# Fitting a minibinder to a helical patch on a Dabb family protein

A surface rich in alanine poses a chemical problem: it is nonpolar, yet its short side chains give a partner little to grip. The site on this target, a Dabb family protein from Saccharopolyspora, set such alanines on a helix among a tryptophan and several polar and charged residues. All structures and binding changes described here were computed predictions, not measurements.

Target sequence: MKHRVHPQDGEVLMTLQHVVAFRFGNEPTDDQLAEMRAGIESLTTIGEARTIRFGPDLTGQRTRGYSHLLLMEFDDEQSLQRYQRDPVHQRFAAWIAAHDVTLLVFDYHLDDRTIIWPKD

Starting binder: GFSYLFSSSLQRLFLEQLGITPEEARRILERAGYDVEEFEADEDDLEAFYRFAGAILKAERELKRRAQ

Structure prediction before any mutation:
Amino acid sequence: MKHRVHPQDGEVLMTLQHVVAFRFGNEPTDDQLAEMRAGIESLTTIGEARTIRFGPDLTGQRTRGYSHLLLMEFDDEQSLQRYQRDPVHQRFAAWIAAHDVTLLVFDYHLDDRTIIWPKD
Amino acid sequence: GFSYLFSSSLQRLFLEQLGITPEEARRILERAGYDVEEFEADEDDLEAFYRFAGAILKAERELKRRAQ
């Protein structure tokens, strides 16, 4: 049986994906959403994340009340840990907690084992 | 003597956001029946912080309920 592995493994970025979904306890005001976005933008100043993507859920289906998603990409677990301990992150985490926001967090590696290529 | 209650940066920033002092936070937890000593947190322990923050918010809701 022939293994089906793409020979271009060196083209896959070996990164850690940090996925965060947000569920607000109360409907957020426009000001609160602006504060949240500014807080997320401030995370770029830490210098650990390769990319940061953030936005609202589109369809509202099977979301279990989570309304926004944050996707961050790091080099490795050590980079994620430095990010989490940074004072800028601490201020954002405190803001999240104080505004009764529930988080769902997944951390996984983006590598050749997690990418499922379509078959020919 | 409450000179350094809830000393982690995360705990203090959270309490500042809520507008309550560490002494008020202690009272809130005690009146709601929590053991305040459970919330001694390492500076870098995010999970311990979220447990603390959740407890404060839950205690506030309970105390408001009792006052009505």

The 68-residue binder met the site with its first and third helices, while its loop residue Asp44 formed a salt bridge with target Arg85. Every substitution was made in the binder, and residues numbered 84 or higher belong to the target. Each variant was built from, and compared with, the best design so far, called the reference.

## 1. Leu46 to Ala and Phe49 to Gln

On the binder's third helix, Leu46 rested against target Gln84, and Phe49 covered Ala94 and Ala97. The doubly substituted form was predicted to perform worse against the target than the reference, and was dropped. It could not be placed reliably. Lost nonpolar surface was a plausible cause, although neither substitution was tested alone.

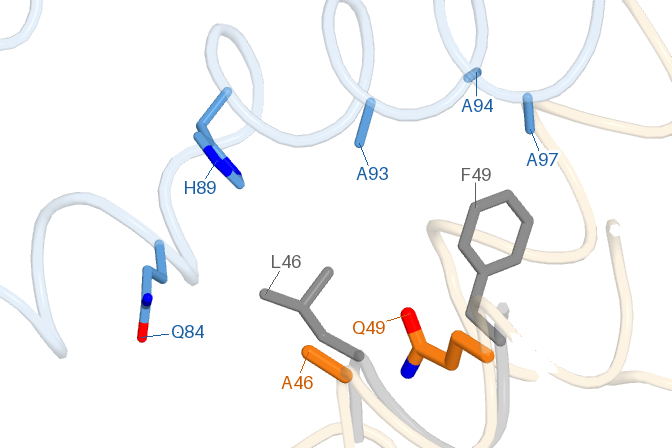
Leu46 to Ala and Phe49 to Gln, with old side chains in gray, new ones in orange, and target residues including Gln84, Ala94 and Ala97 in blue. These views use one predicted model apiece and draw its polar contacts as dashes; some don't hold up in repeat predictions, and the text doesn't count them.

## 2. Phe14 to Trp

Phe14, on the first helix, lay over target Ala97 and Ala98. With tryptophan there, predicted binding was lower, so phenylalanine stayed. No dependable arrangement of the complex emerged, but the larger ring may have been too bulky for a close fit over the alanines.

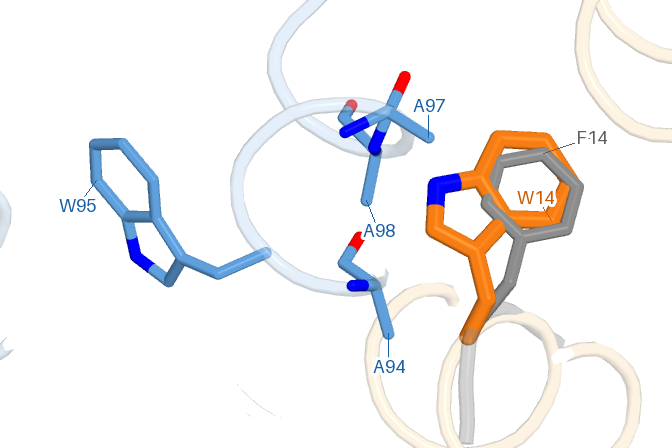
Phe14 to Trp, overlaid on the earlier design's pose, beside target Ala94, Trp95, Ala97 and Ala98.

## 3. Leu18 to Val

Leu18, further along the first helix, touched target Ala98. Carrying valine, the modelled complex appeared about as stable as the reference, which was retained. Valine still reached Ala98, although binder Leu57 lost its contact with target Asp100. A shorter nonpolar side chain apparently served about as well here.

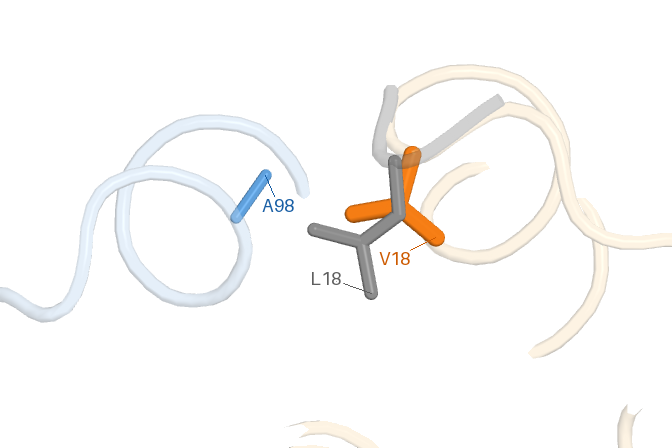
Leu18 to Val next to target Ala98.

## 4. Gln17 to Phe

The first helix's polar Gln17 sat against target Trp95 and Ala98. With phenylalanine, predicted binding improved, and this variant became the reference. Phe17 kept those partners and added Arg91 and Ala94. Its ring probably covered this largely nonpolar patch more fully than an amide, which is costly to remove from water.

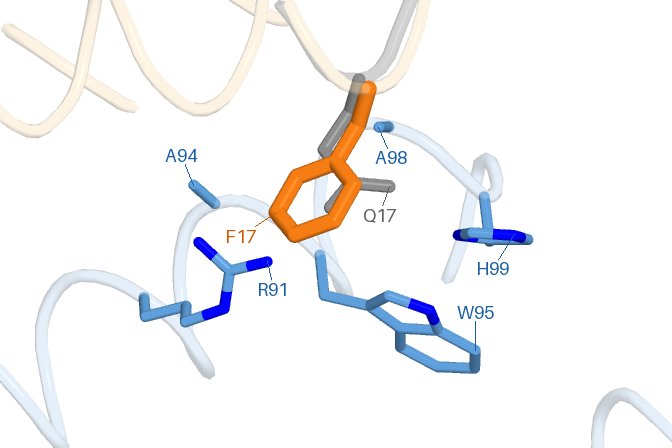
Gln17 to Phe among target Arg91, Ala94, Trp95 and Ala98.

## 5. Ser9 to Glu and Phe14 to Trp

On the first helix, Ser9 only grazed target Gln90, while Phe14 now contacted Ala94, Ala97 and Ala98. This form was predicted to perform far worse than the reference and was discarded. Its position on the target was uncertain. Tryptophan was the likelier culprit, given variant 2, but the glutamate's share could not be separated.

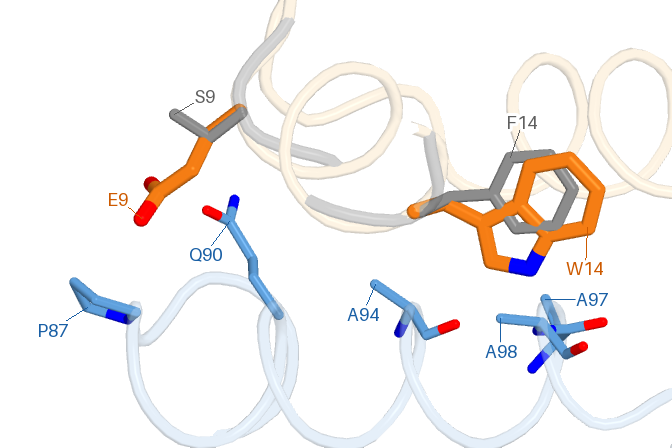
Ser9 to Glu and Phe14 to Trp, overlaid on the earlier design's pose, near target Gln90, Ala94, Ala97 and Ala98.

## 6. Leu13 to Ala

Leu13, on the first helix, leaned on target Arg91. For the alanine variant, computed binding was lower, and the reference stood. There was no trustworthy pose to inspect. Arginine has a hydrocarbon stem beneath its charged tip, and alanine was perhaps too short to lie along it.

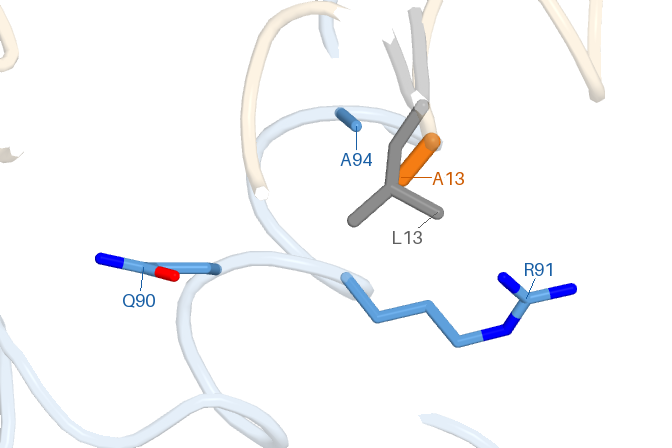
Leu13 to Ala beside target Gln90, Arg91 and Ala94.

## 7. Leu10 to Phe and Leu57 to Asp

Leu10 on the first helix met target Gln90, and Leu57 on the third met Asp100. Carrying both substitutions, the modelled complex appeared less stable, so neither was kept. Its geometry was unresolved. Crowding by the ring or repulsion between the aspartates could each have contributed.

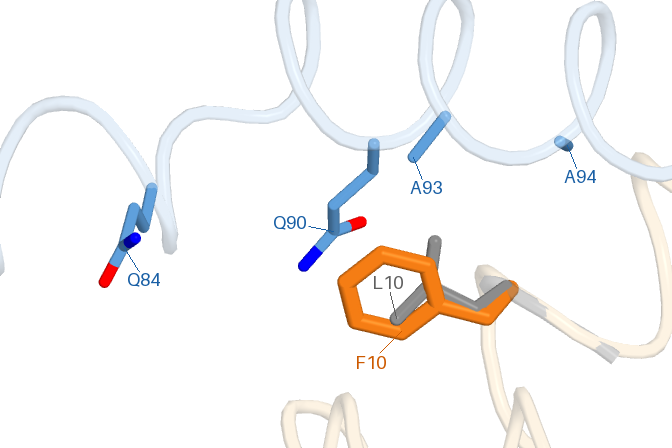
Leu10 to Phe near target Gln84, Gln90, Ala93 and Ala94.

## 8. Tyr50 to Leu

Tyr50, on the third helix, made only glancing contact with target Ala93 and Leu103. With leucine, predicted binding weakened sharply, and tyrosine was retained. The variant had no reliable placement, and such light contacts did not explain so large a loss. The ring may have supported the binder's own structure.

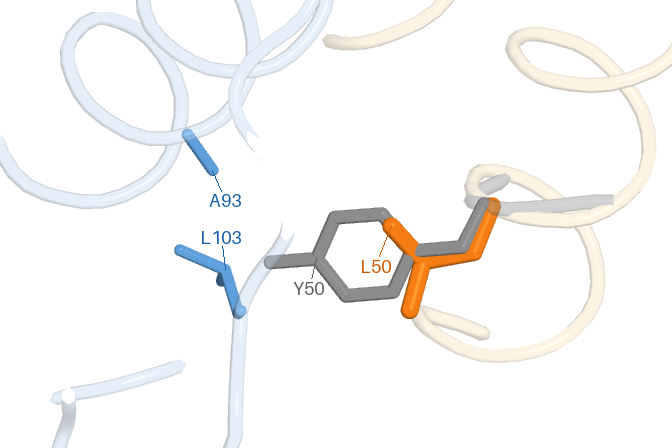
Tyr50 to Leu, overlaid on the earlier design's pose, with target Ala93 and Leu103.

## 9. Ser9 to Glu and Leu46 to Tyr

In the reference, binder Ser9 skimmed target Gln90, and Leu46 only brushed His89 and Ala93. The new form was predicted to perform far better against the target and became the reference.

Tyr46 nestled against Gln84, His89 and Ala93, hydrogen bonding to His89 and the Gln84 backbone. Glu9 settled against Gln90, while binder Phe14 lost touch with Ala94. Tyrosine's ring and hydroxyl seemed well suited to this partly polar corner, but the gain could be credited only to the pair.

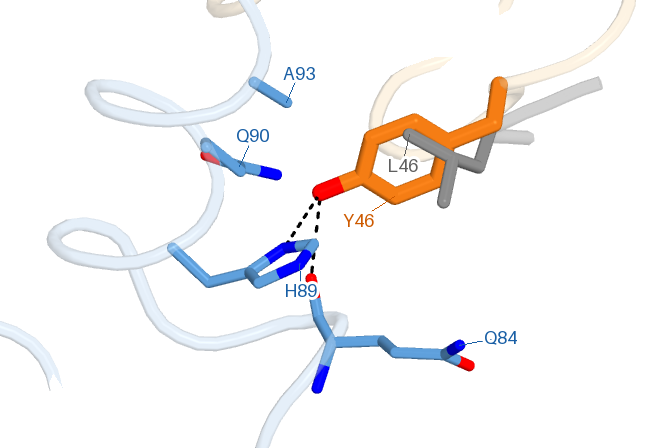
Leu46 to Tyr among target Gln84, His89, Gln90 and Ala93.

## 10. Leu10 to Gly

Binder Leu10 still lay against target Gln90. For the glycine variant, predicted binding was much lower, and leucine stayed. No clear binding mode emerged. Glycine removes the side chain and tends to destabilize helices, so both packing and helix shape may have suffered.

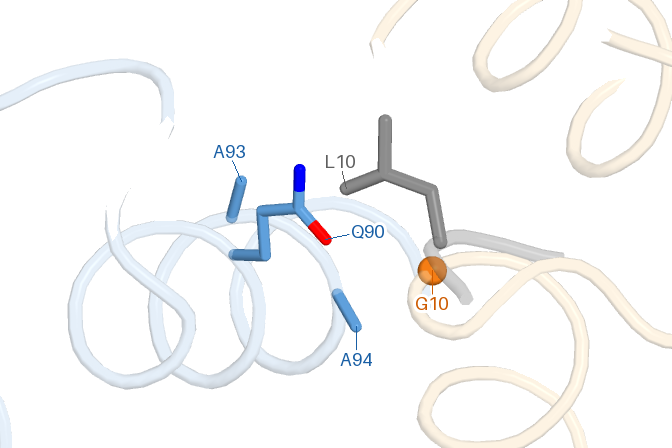
Leu10 to Gly near target Gln90, Ala93 and Ala94.

## 11. Phe14 to Leu and Phe49 to Tyr

Binder Phe14 covered target Ala97 and Ala98, and Phe49 covered Ala94 and Ala97. With both replaced, the modelled complex appeared far less stable, and the variant was set aside. It could not be positioned with certainty. Leucine may have left a gap, or the tyrosine hydroxyl may have been buried without a partner.

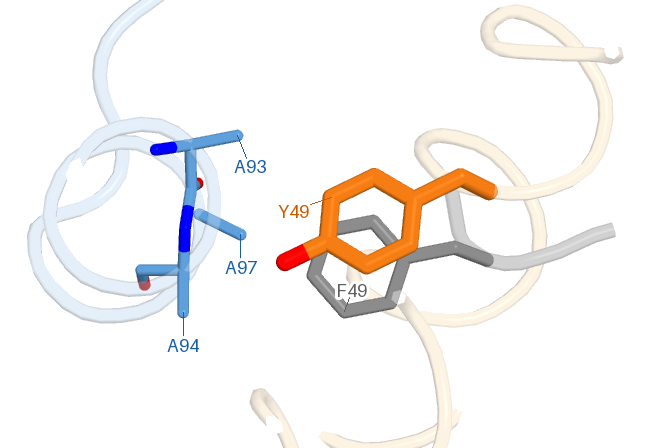
Phe49 to Tyr beside target Ala93, Ala94 and Ala97.

## 12. Leu57 to Ala

Binder Leu57 rested on Asp100, in a target loop. With alanine, predicted binding weakened, leaving the reference unchanged. Ala57 made no lasting contact with the target, suggesting that leucine's reach was useful even beside a charged residue.

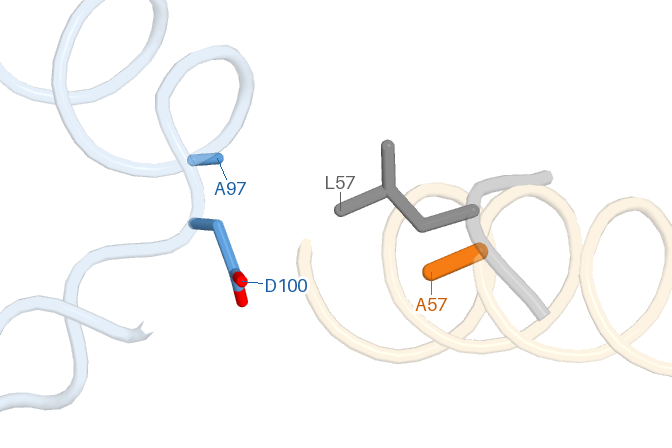
Leu57 to Ala near target Ala97 and Asp100.

## 13. Leu13 to Asp

Binder Leu13 lay alongside the positively charged target Arg91. The aspartate form was predicted to perform worse than the reference and was not kept.

Asp13 touched Arg91 and formed a salt bridge with it, and binder Glu16 also paired with that arginine, while Glu9 lost its contact with target Gln90. Exposed salt bridges often yield little because water already solvates the charges well, and here they probably failed to make up for leucine's nonpolar packing.

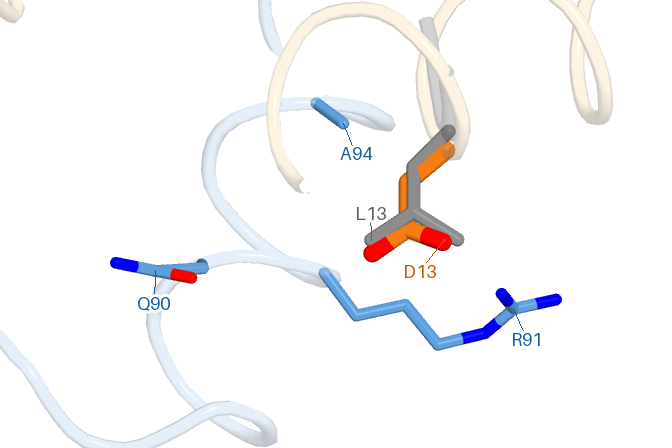
Leu13 to Asp beside target Gln90, Arg91 and Ala94.

## 14. Leu18 to Arg

Binder Leu18 touched Ala98, near the end of the target helix. For the arginine variant, predicted binding was higher, making it the reference. Arg18 preserved that contact and added a hydrogen bond to the Ala98 backbone. Carbonyls at a helix end often lack partners, so a long donor likely supplied something neither leucine nor valine could.

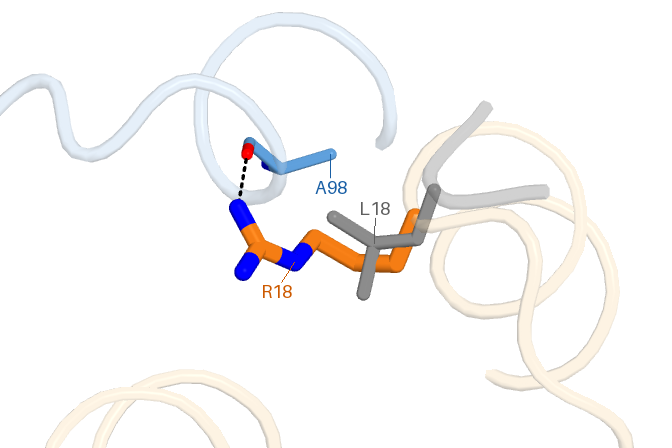
Leu18 to Arg next to target Ala98.

## 15. Arg18 to Tyr and Tyr50 to Leu

Binder Arg18 held target Ala98 by packing and a hydrogen bond, while Tyr50 lightly touched Ala93 and Leu103. Carrying both substitutions, the modelled complex appeared far less stable, and the reference stood.

Tyr18 met Ala98 without the hydrogen bond, and Leu50 had no persistent target contact. Binder Tyr46 lost its hold on target Gln84, and Asp44 lost a hydrogen bond it had by then formed with Gln90. Given variant 8, Leu50 could have accounted for much of the decline.

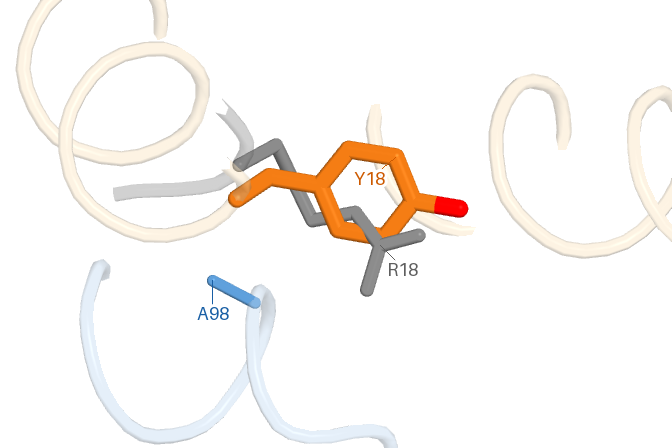
Arg18 to Tyr next to target Ala98.

## 16. Ala53 to Tyr and Leu57 to Ser

On the third helix, Ala53 scarcely reached target Ala97, and Leu57 contacted Asp100. With these substitutions, predicted binding weakened, and both were dropped.

Tyr53 lay on Ala97 and hydrogen bonded to Asp100, which Ser57 only grazed. Binder Arg18 gained a salt bridge to Asp100 and a hydrogen bond to the Ala97 backbone. However, Asp44 lost its bond to target Gln90, and Phe49 lost contact with Ala94. These losses, with that of leucine, may have outweighed the new contacts.

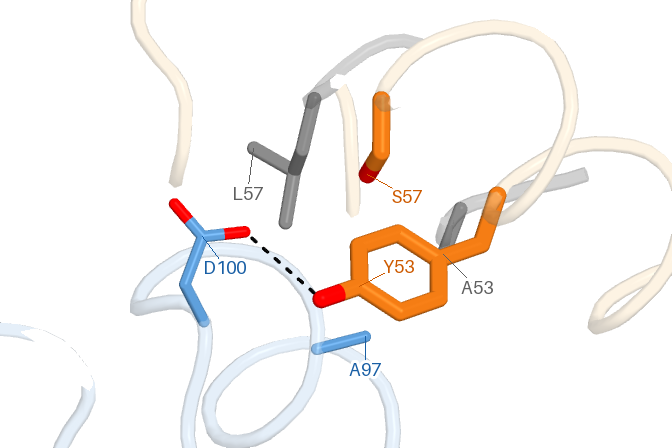
Ala53 to Tyr and Leu57 to Ser beside target Ala97 and Asp100.

## 17. Arg65 to Ala

Arg65, late in the third helix, had no consistent contact with the target. The alanine form was predicted to perform on a par with the reference, which was kept. Ala65 made no regular contact either, so this position probably lay outside the interface.

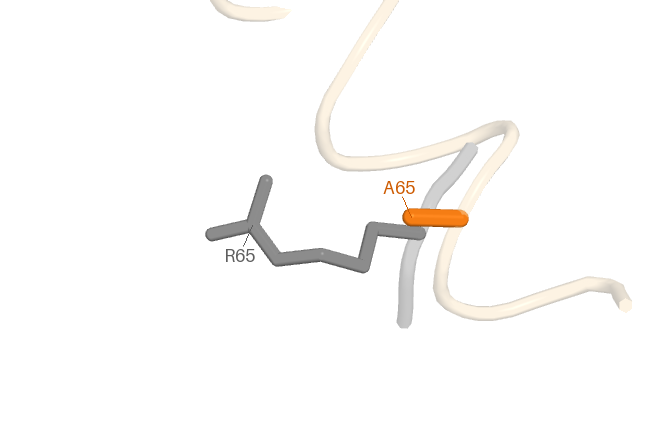
Arg65 to Ala, with no target residue near enough to be drawn.

## The resulting design

Variant 14 was the best overall, with predicted binding far better than that of the starting design. It carried Ser9 to Glu, Gln17 to Phe, Leu18 to Arg and Leu46 to Tyr.

Final binder: GFSYLFSSELQRLFLEFRGITPEEARRILERAGYDVEEFEADEDDYEAFYRFAGAILKAERELKRRAQ

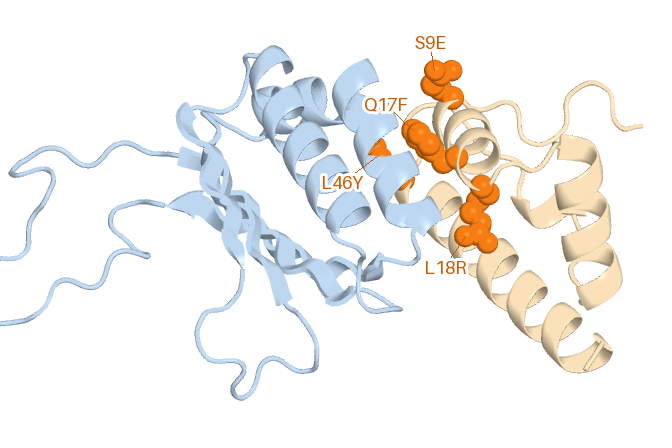
The whole final complex, with the target in pale blue, the binder in pale orange, and side chains that differ from the start as orange spheres.

## What this target wants from a binder

The predictions favored aromatic cover for the target's nonpolar helix face, from binder Phe14, Phe17 and Phe49. Around these rings they favored leucines at positions 10, 13 and 57, against target Gln90, Arg91 and Asp100 respectively. At the edges they favored side chains that both packed and hydrogen bonded to the target backbone: Arg18 at Ala98, and Tyr46, tested only together with Glu9, at Gln84. In the final model, binder Asp44 also hydrogen bonded to target Gln90, and binder Arg61 formed a salt bridge with Asp100, though neither position was varied.

The predictions argued against enlarging Phe14 to tryptophan, trimming those leucines, or trading Leu13 for a salt bridge. They also favored keeping Tyr50, whose importance was far greater than its light contact with the target suggested.